Reading substitutions in a nanobody against arsenate reductase

The target is arsenate reductase from the Rhizobium/Agrobacterium group: MSVMIYHNNRCSTSRAVLDIIREAGIEPIINDYMKTPPSHEEMLALLLAMDMSPRQLLRTKERVYLSLNLDDEKKTDREIIDAMLAHPELIERPIVVTEKGIKVCRPKTRVLELL

The binder starts as this nanobody, numbered sequentially rather than by an antibody scheme: QVQLQESGGGLVQAGGSLRLSCTTSGFTFSKYPMSWFRQAPGEEREFVGAISSRSRRTDYADSVEGRFTISRDNAKNTFYLQMNSLKTEDTAVYYCARLSFLAINSRDPRYVDVWGQGTQVTVSS

In silico complex, binder last:
């Protein structure tokens, strides 16, 4: 079974989900999106597959969320995506991709739906 | 077995409308994003548009935006393409497609994991 995780090792939920995948006997492909952010096409494909708007993927707790005024409802989807690609800490994590689907695994047990 | 079956193609005058349907079976339709592609003779399959599993996102090729509308009815396992203001350059075989979850580009036909058989749309001047 092919598994990829968009992983942030400084995030406890992301580490816990990675542990669950490994406990199931799977070594996933680790996507270090903080270092190499998704391309625009990749982000659009993720949002389509997850049935999510860009705003649903935003981390509103990040300082950059306020400094870029991302709470402004007049910001377009393209502007929100651009902000996430420039500041990947804004992207909610972890995202897990398998043949069964793509989910933000919060809570961590959502990953079990993908395995 | 997974099946996608298109219907509703035909001959139509430029400026006219057609509605294509794609009936699906053999998988949990409501789980998957779906797309339409088209292919003119001698051309590669080109993206027309896509819709997310519960219709929260749609995406259209520039050449059809404003004229074509994609919709789905998850209760009927059916996916639609409403084509308005048709032009002769819209003449093609239209394919219903199920996108792979492993796709990194939803517009790239290489990431389609199931194709329909296609339905011909011919737009006359």
């Amino acid at each position: 079974m092919s598994v990829m995780i968009y992983h942030n090792n400084r995030c406890s939920t992301s580490r816990a989900v990675l542990d669950i995948i490994r406990e199931a006997g799977i070594e996933p492909i680790i996507n270090d999106y903080m270092k190499t952010p998704p391309s625009h096409e990749e982000m659009l494909a993720l949002l389509l597959a997850m049935d999510m708007s860009p705003r649903q993927l935003l981390r509103t707790k990040e300082r950059v969320y306020l400094s870029l005024n991302l709470d402004d409802e007049k910001k377009t989807d393209r502007e929100i995506i651009d902000a996430m690609l420039a500041h990947p800490e804004l992207i909610e994590r972890p995202i897990v991709v398998t043949e069964k689907g793509i989910k933000v695994c919060r809570p961590k047990t959502r990953v079990l739906e993908l395995l | 077995q997974v099946q996608l079956q298109e219907s509703g193609g035909g001959l139509v005058q430029a400026g006219g409308s057609l509605r294509l349907s794609c009936t699906t079976s053999g998988f949990t339709f409501s789980k998957y994003p779906m797309s339409w592609f088209r292919q003119a003779p001698g051309e590669e399959r080109e993206f027309v548009g896509a819709i997310s599993s519960r219709s929260r996102r749609t995406d259209y090729a520039d050449s059809v935006e404003g004229r074509f509308t994609i919709s789905r009815d998850n209760a009927k396992n059916t996916f639609y393409l409403q084509m308005n203001s048709l032009k002769t350059e819209d003449t093609a075989v239209y394919y219903c497609a199920r996108l792979s979850f492993l796709a990194i580009n939803s517009r790239d036909p290489r990431y389609v994991d199931v194709w329909g058989q296609g339905t011909q749309v011919t737009v006359s001047s």

The site centers on a target helix carrying L44, L47 and L48, followed by a loop with the acidic D51. Binder P33 in CDR1 and A50 and S52 in CDR2 gather around target L48, while binder S52, R54 and R56 make polar contacts with target D51. CDR3 reaches a neighboring patch, target T98 to G101. All structures and shifts in binding here come from computation, not from experiment.

What happens when S52Y puts a tyrosine into CDR2? Computed binding drops sharply against the incumbent, the best design so far. The serine rests against target L48 and hydrogen-bonds to target D51, whereas the candidate cannot be placed reliably. The ring is probably too large for this spot.

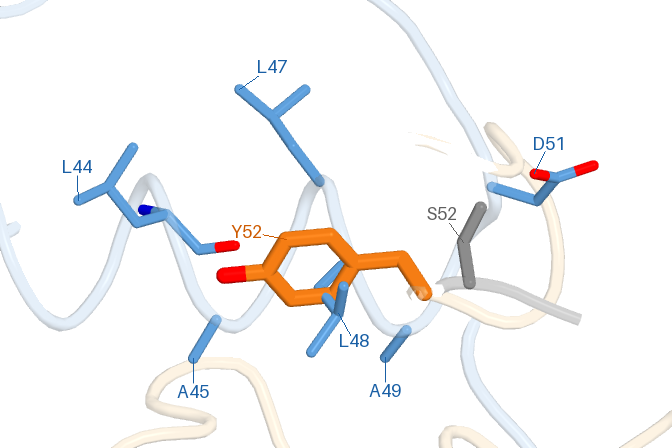
S52Y is overlaid on the earlier pose near target L48 and D51, with the old side chain gray, the new one orange and target residues blue. These views use one predicted model apiece and draw its polar contacts as dashes; the text follows the consensus of the predictions, so the two can differ.

How does R56S, also in CDR2, fare? It underperforms in silico. The arginine holds target D51 through a salt bridge and a backbone hydrogen bond. Serine cannot supply the charge, a likely reason for the loss, though its own placement is uncertain.

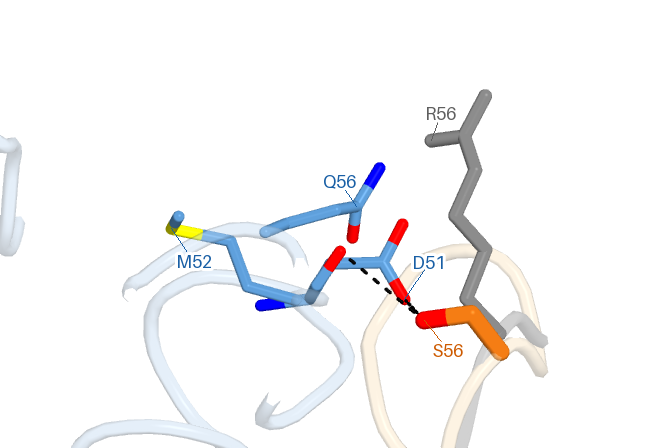
R56S is shown with target D51, M52 and Q56.

What if S52Y is paired with R56N? Computed binding goes far down, and no dependable pose emerges. Both side chains that bonded to target D51 from these positions are replaced, but S52Y is costly enough alone that the asparagine's share is unknown.

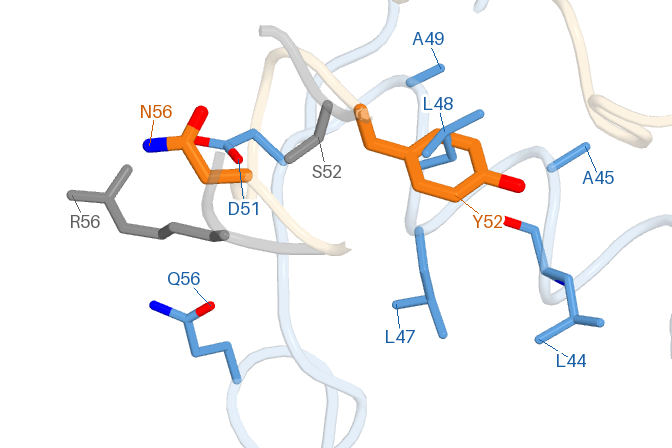
S52Y and R56N are overlaid on the earlier pose near target L48 and D51.

What does F101L do in CDR3? This candidate outperforms by a wide margin in silico and becomes the incumbent. Phenylalanine lies against target K100 and G101, and leucine keeps only K100. Elsewhere, binder I104 gains contact with target V97 while binder S106 leaves target A45. The loop may settle differently, but these contacts hardly explain so large a gain.

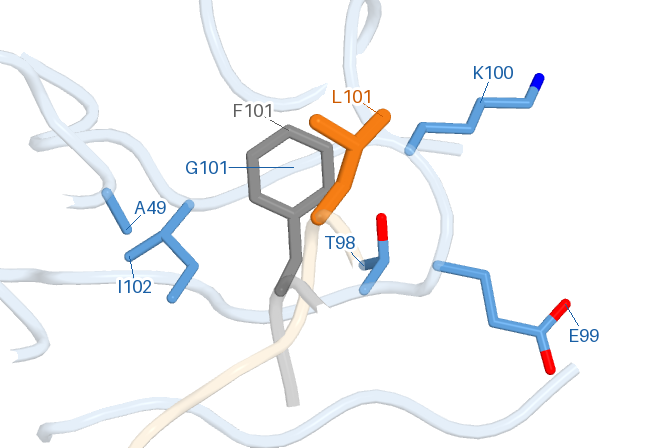
F101L is shown with target T98 through I102.

How does glycine serve in CDR2, as S52G? Computed binding falls steeply. The hydrogen bond from this position to target D51 disappears, and glycine only grazes that residue and target L48. New backbone bonds from binder R54 and R57 to target D51 do not compensate. With tyrosine also disfavored, serine seems to offer both a suitable size and a useful hydroxyl.

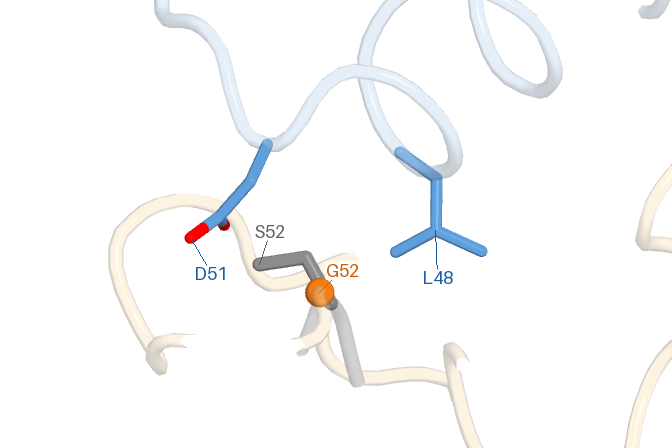
S52G is shown with target L48 and D51.

What follows from reversing a CDR2 charge with R54D? The candidate underperforms badly in silico. The incumbent's arginine only brushes target D51, so little direct contact is at stake. The aspartate has no trustworthy pose, but repulsion between the two acids is a plausible cause.

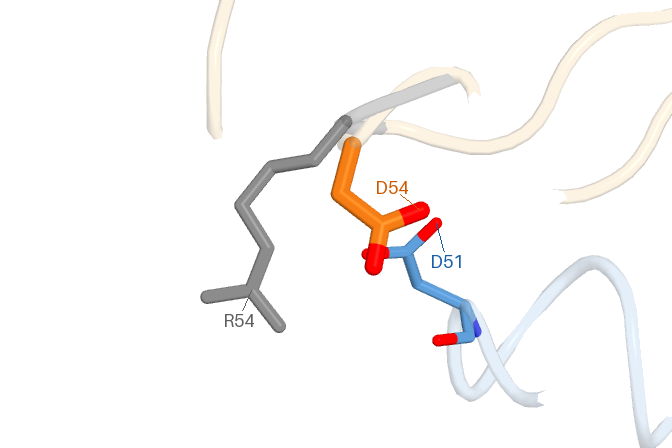
R54D is overlaid on the earlier pose beside target D51.

Does R107Y in CDR3 make a difference? It sends computed binding far down. The arginine makes only glancing contact with target E41, and the candidate's pose is unresolved. Lost attraction to that acid may matter, though such a faint contact leaves the size of the drop unexplained.

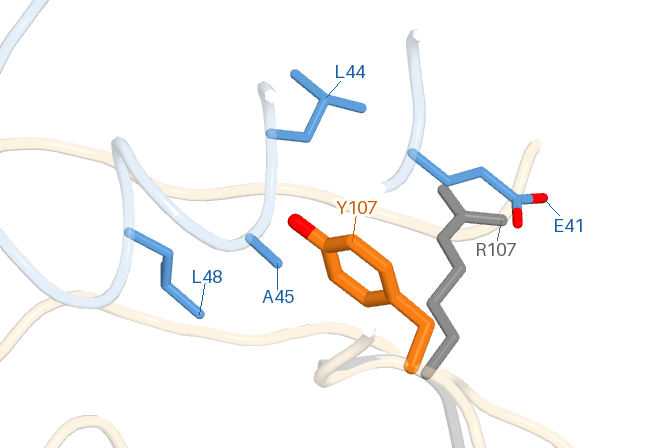
R107Y is shown with target E41, L44, A45 and L48.

What about two smaller CDR3 side chains, L102V and N105S? Together they underperform heavily in silico. Valine keeps leucine's contacts with target T98 and E99 and adds target V97, which binder I104 loses. Binder position 105 stays at the fringe of target E41 and A45. Neither substitution can be singled out as the cause.

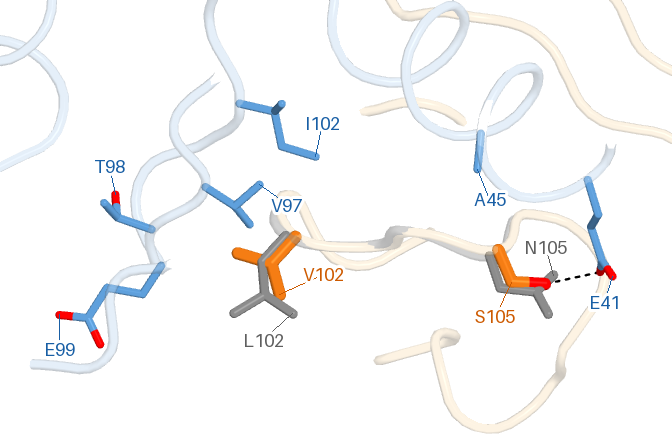
L102V and N105S are shown with target E41, A45, V97, T98 and E99.

How does CDR1 respond to P33V? Computed binding goes up, and the substitution joins F101L in the incumbent. Proline and valine both lean on target L48, so the partner is unchanged. Branched valine may fit that leucine more closely, or it may free the backbone from proline's constraint.

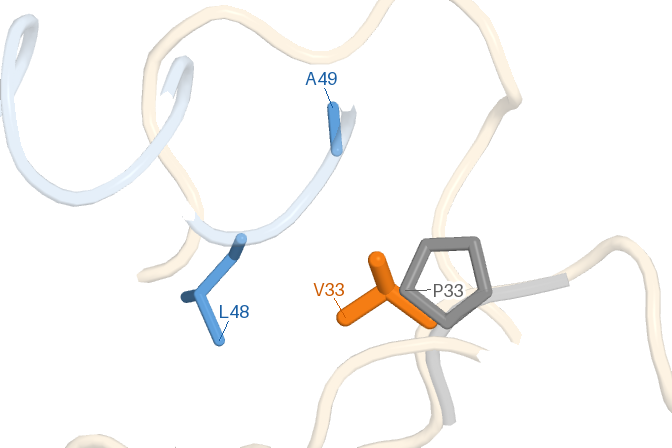
P33V is shown with target L48 and A49.

What comes of combining V33L with L101D? The result is a large fall in computed binding, with no reliable pose. In the incumbent, binder V33 meets target L48, and binder L101 meets target E99 and K100. A longer side chain could crowd the first spot, or aspartate could be repelled by target E99, and the pair cannot separate these possibilities.

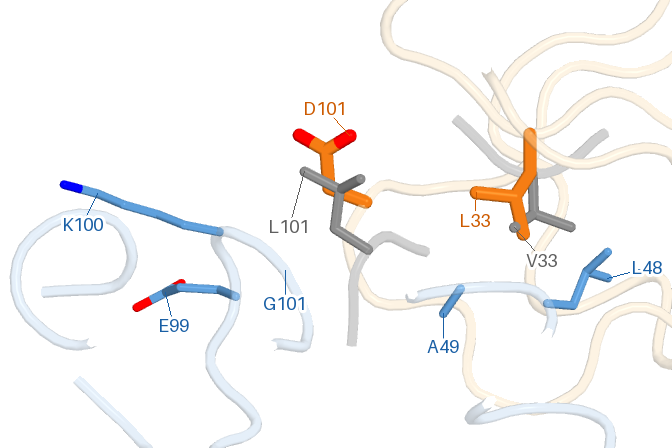
V33L and L101D are shown with target L48, A49, E99 and K100.

What does R57F do in CDR2? It outperforms in silico and is carried forward. The arginine forms a salt bridge with target D77 and touches target L47, M52 and P54. Phenylalanine gives up the bridge and nestles among target L44, L47, L48, P54 and I81. Binder A50 and D59 also gain contact with target L48 and L44, respectively, and binder R54 gains a backbone hydrogen bond to target D51. Covering this hydrophobic patch appears to be worth more than the charge pair.

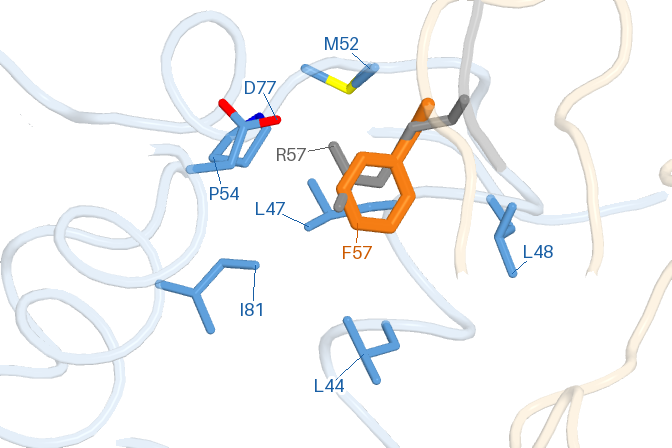
R57F is shown with target L44, L47, L48, P54, D77 and I81.

How do A50Y and D59L fare together in CDR2? Computed binding plunges, and the complex cannot be modelled with confidence. The alanine sits against target L48 and the aspartate against target L44. Tyrosine may not fit where a methyl group does, although the leucine could also contribute.

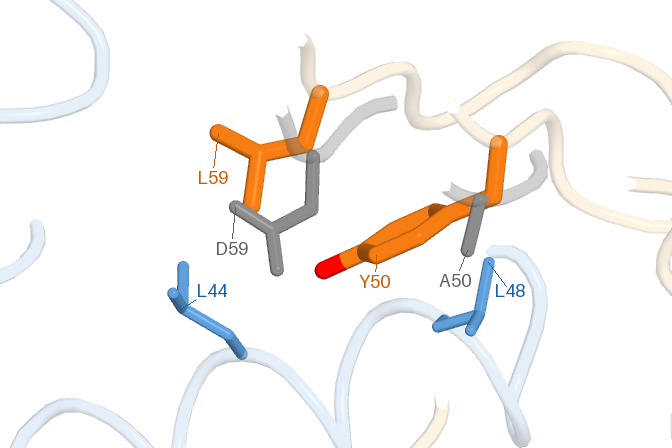
A50Y and D59L are shown with target L44 and L48.

What happens with I104K and S106A in CDR3? Computed binding is about level, so the incumbent stays. Isoleucine and lysine alike merely skim target E41, E42 and A45, while alanine loosens the serine's contact with target A45. These positions look tolerant, unless opposing effects cancel.

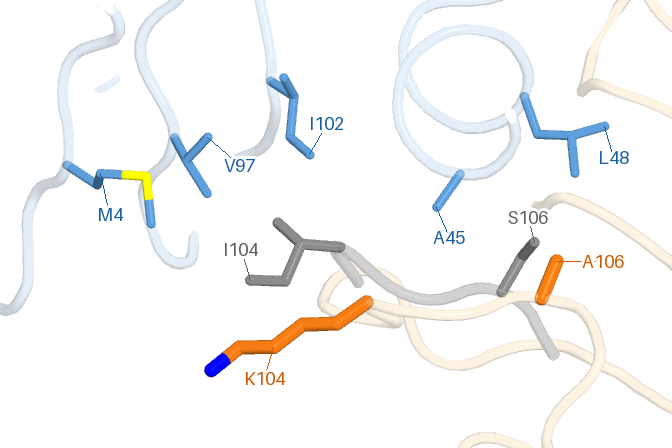
I104K and S106A are shown with target A45, L48, V97 and I102.

Does lengthening a CDR2 acid with D59E matter? The candidate roughly ties in silico and is not kept. Glutamate retains the contact with target L44 and also reaches target L48, a reminder that an added contact need not raise predicted affinity.

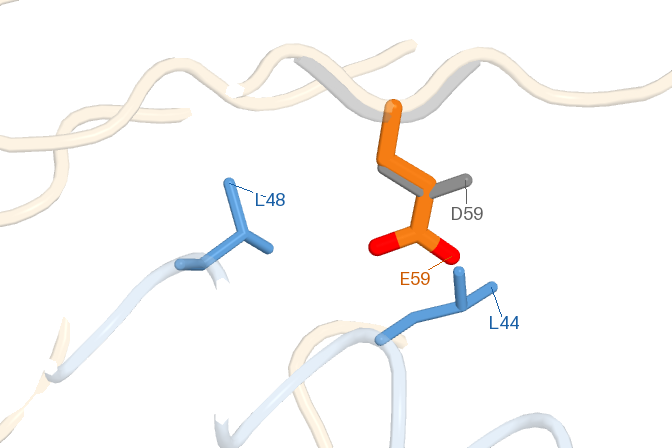
D59E is shown with target L44 and L48.

What do two isoleucines, V33I and L101I, bring? Computed binding hardly moves, and the incumbent remains. Binder I33 adds target A49 to the contact with target L48, while position 101 touches the target only lightly before and after. Salt bridges also appear from binder D62 and E65 to target R78, with no evident net benefit.

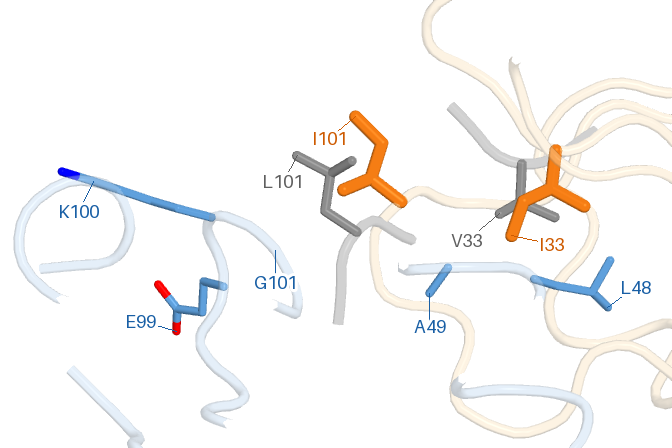
V33I and L101I are shown with target L48, A49, E99 and K100.

How does S52Y behave in the current incumbent? It underperforms severely in silico, as it does in the starting design. The serine still touches target L48 and bonds to target D51, and tyrosine again leaves the pose undetermined. The intervening substitutions apparently make no room for a ring.

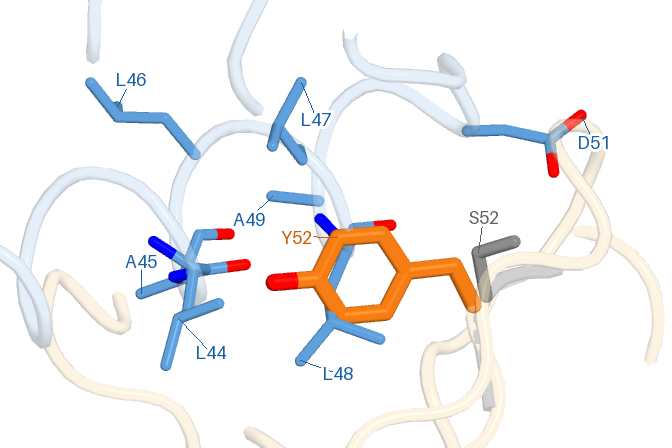
S52Y is overlaid on the earlier pose near target L47, L48 and D51.

What if L101F restores the original CDR3 residue? Computed binding stays about the same, and leucine is retained. Phenylalanine rests on target E99 and K100, where leucine now only skirts target T98 through I102. Leucine's earlier advantage therefore seems to depend on the rest of the binder, which has since acquired V33 and F57.

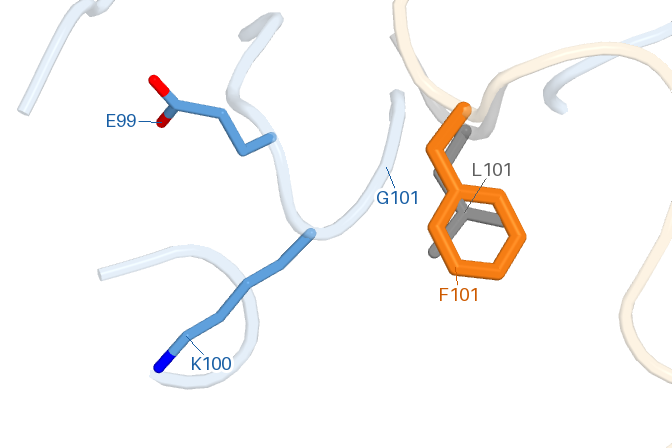
L101F is shown with target E99, K100 and G101.

What results from R54N in CDR2 together with L102G in CDR3? Computed binding goes up, and both enter the incumbent. Asparagine keeps the backbone hydrogen bond to target D51 and adds one through its side chain. Glycine gives up leucine's packing against target T98 and E99. The new bond or a more flexible CDR3 could be responsible, since neither substitution is tested alone.

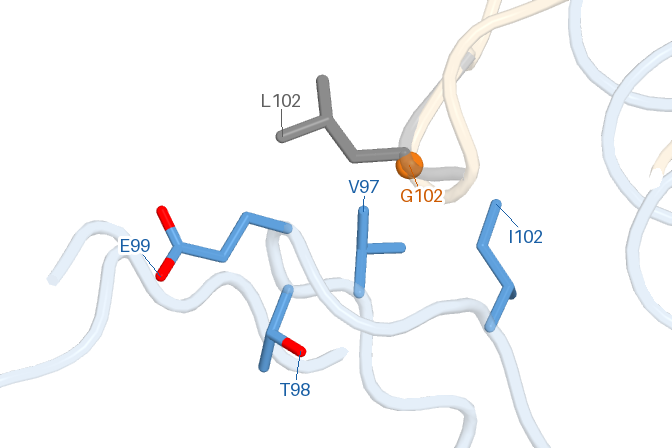
L102G is shown with target V97, T98, E99 and I102.

The best design overall carries P33V, R54N, R57F, F101L and L102G. It far outperforms the start in silico, and its interface is predicted with confidence: QVQLQESGGGLVQAGGSLRLSCTTSGFTFSKYVMSWFRQAPGEEREFVGAISSNSRFTDYADSVEGRFTISRDNAKNTFYLQMNSLKTEDTAVYYCARLSLGAINSRDPRYVDVWGQGTQVTVSS

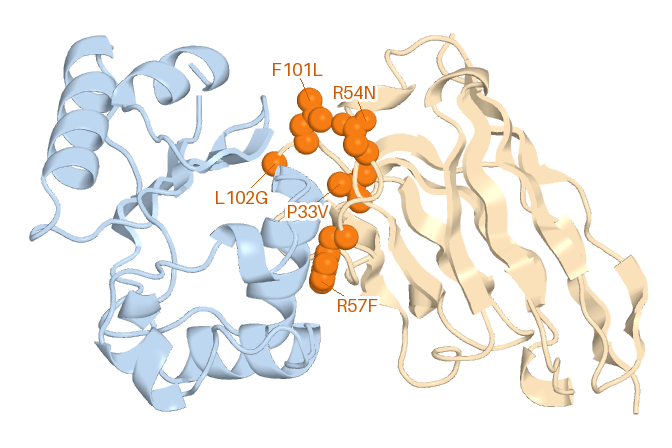
The final complex shows the target in pale blue and the binder in pale orange, with side chains that differ from the start as orange spheres.

The predictions favor a binder that covers the hydrophobic surface around target L48 and surrounds target D51 with hydrogen-bond donors. On the hydrophobic side, that means an aromatic F57, a compact branched residue such as V33, and probably a small A50. For target D51, it means binder S52, a positively charged R56 and a donor such as N54. CDR3 adds contacts from binder L101, I104 and S106 to target K100, V97 and A45, respectively, but its preferences depend more on context: leucine and phenylalanine can both serve at 101, and glycine is accepted at 102 alongside N54. The predictions argue against tyrosine or glycine at binder position 52, aspartate at 54, serine at 56 and tyrosine at 107. Bulk at 50 and an acid at 101 are also suspect, though each is seen only in combination.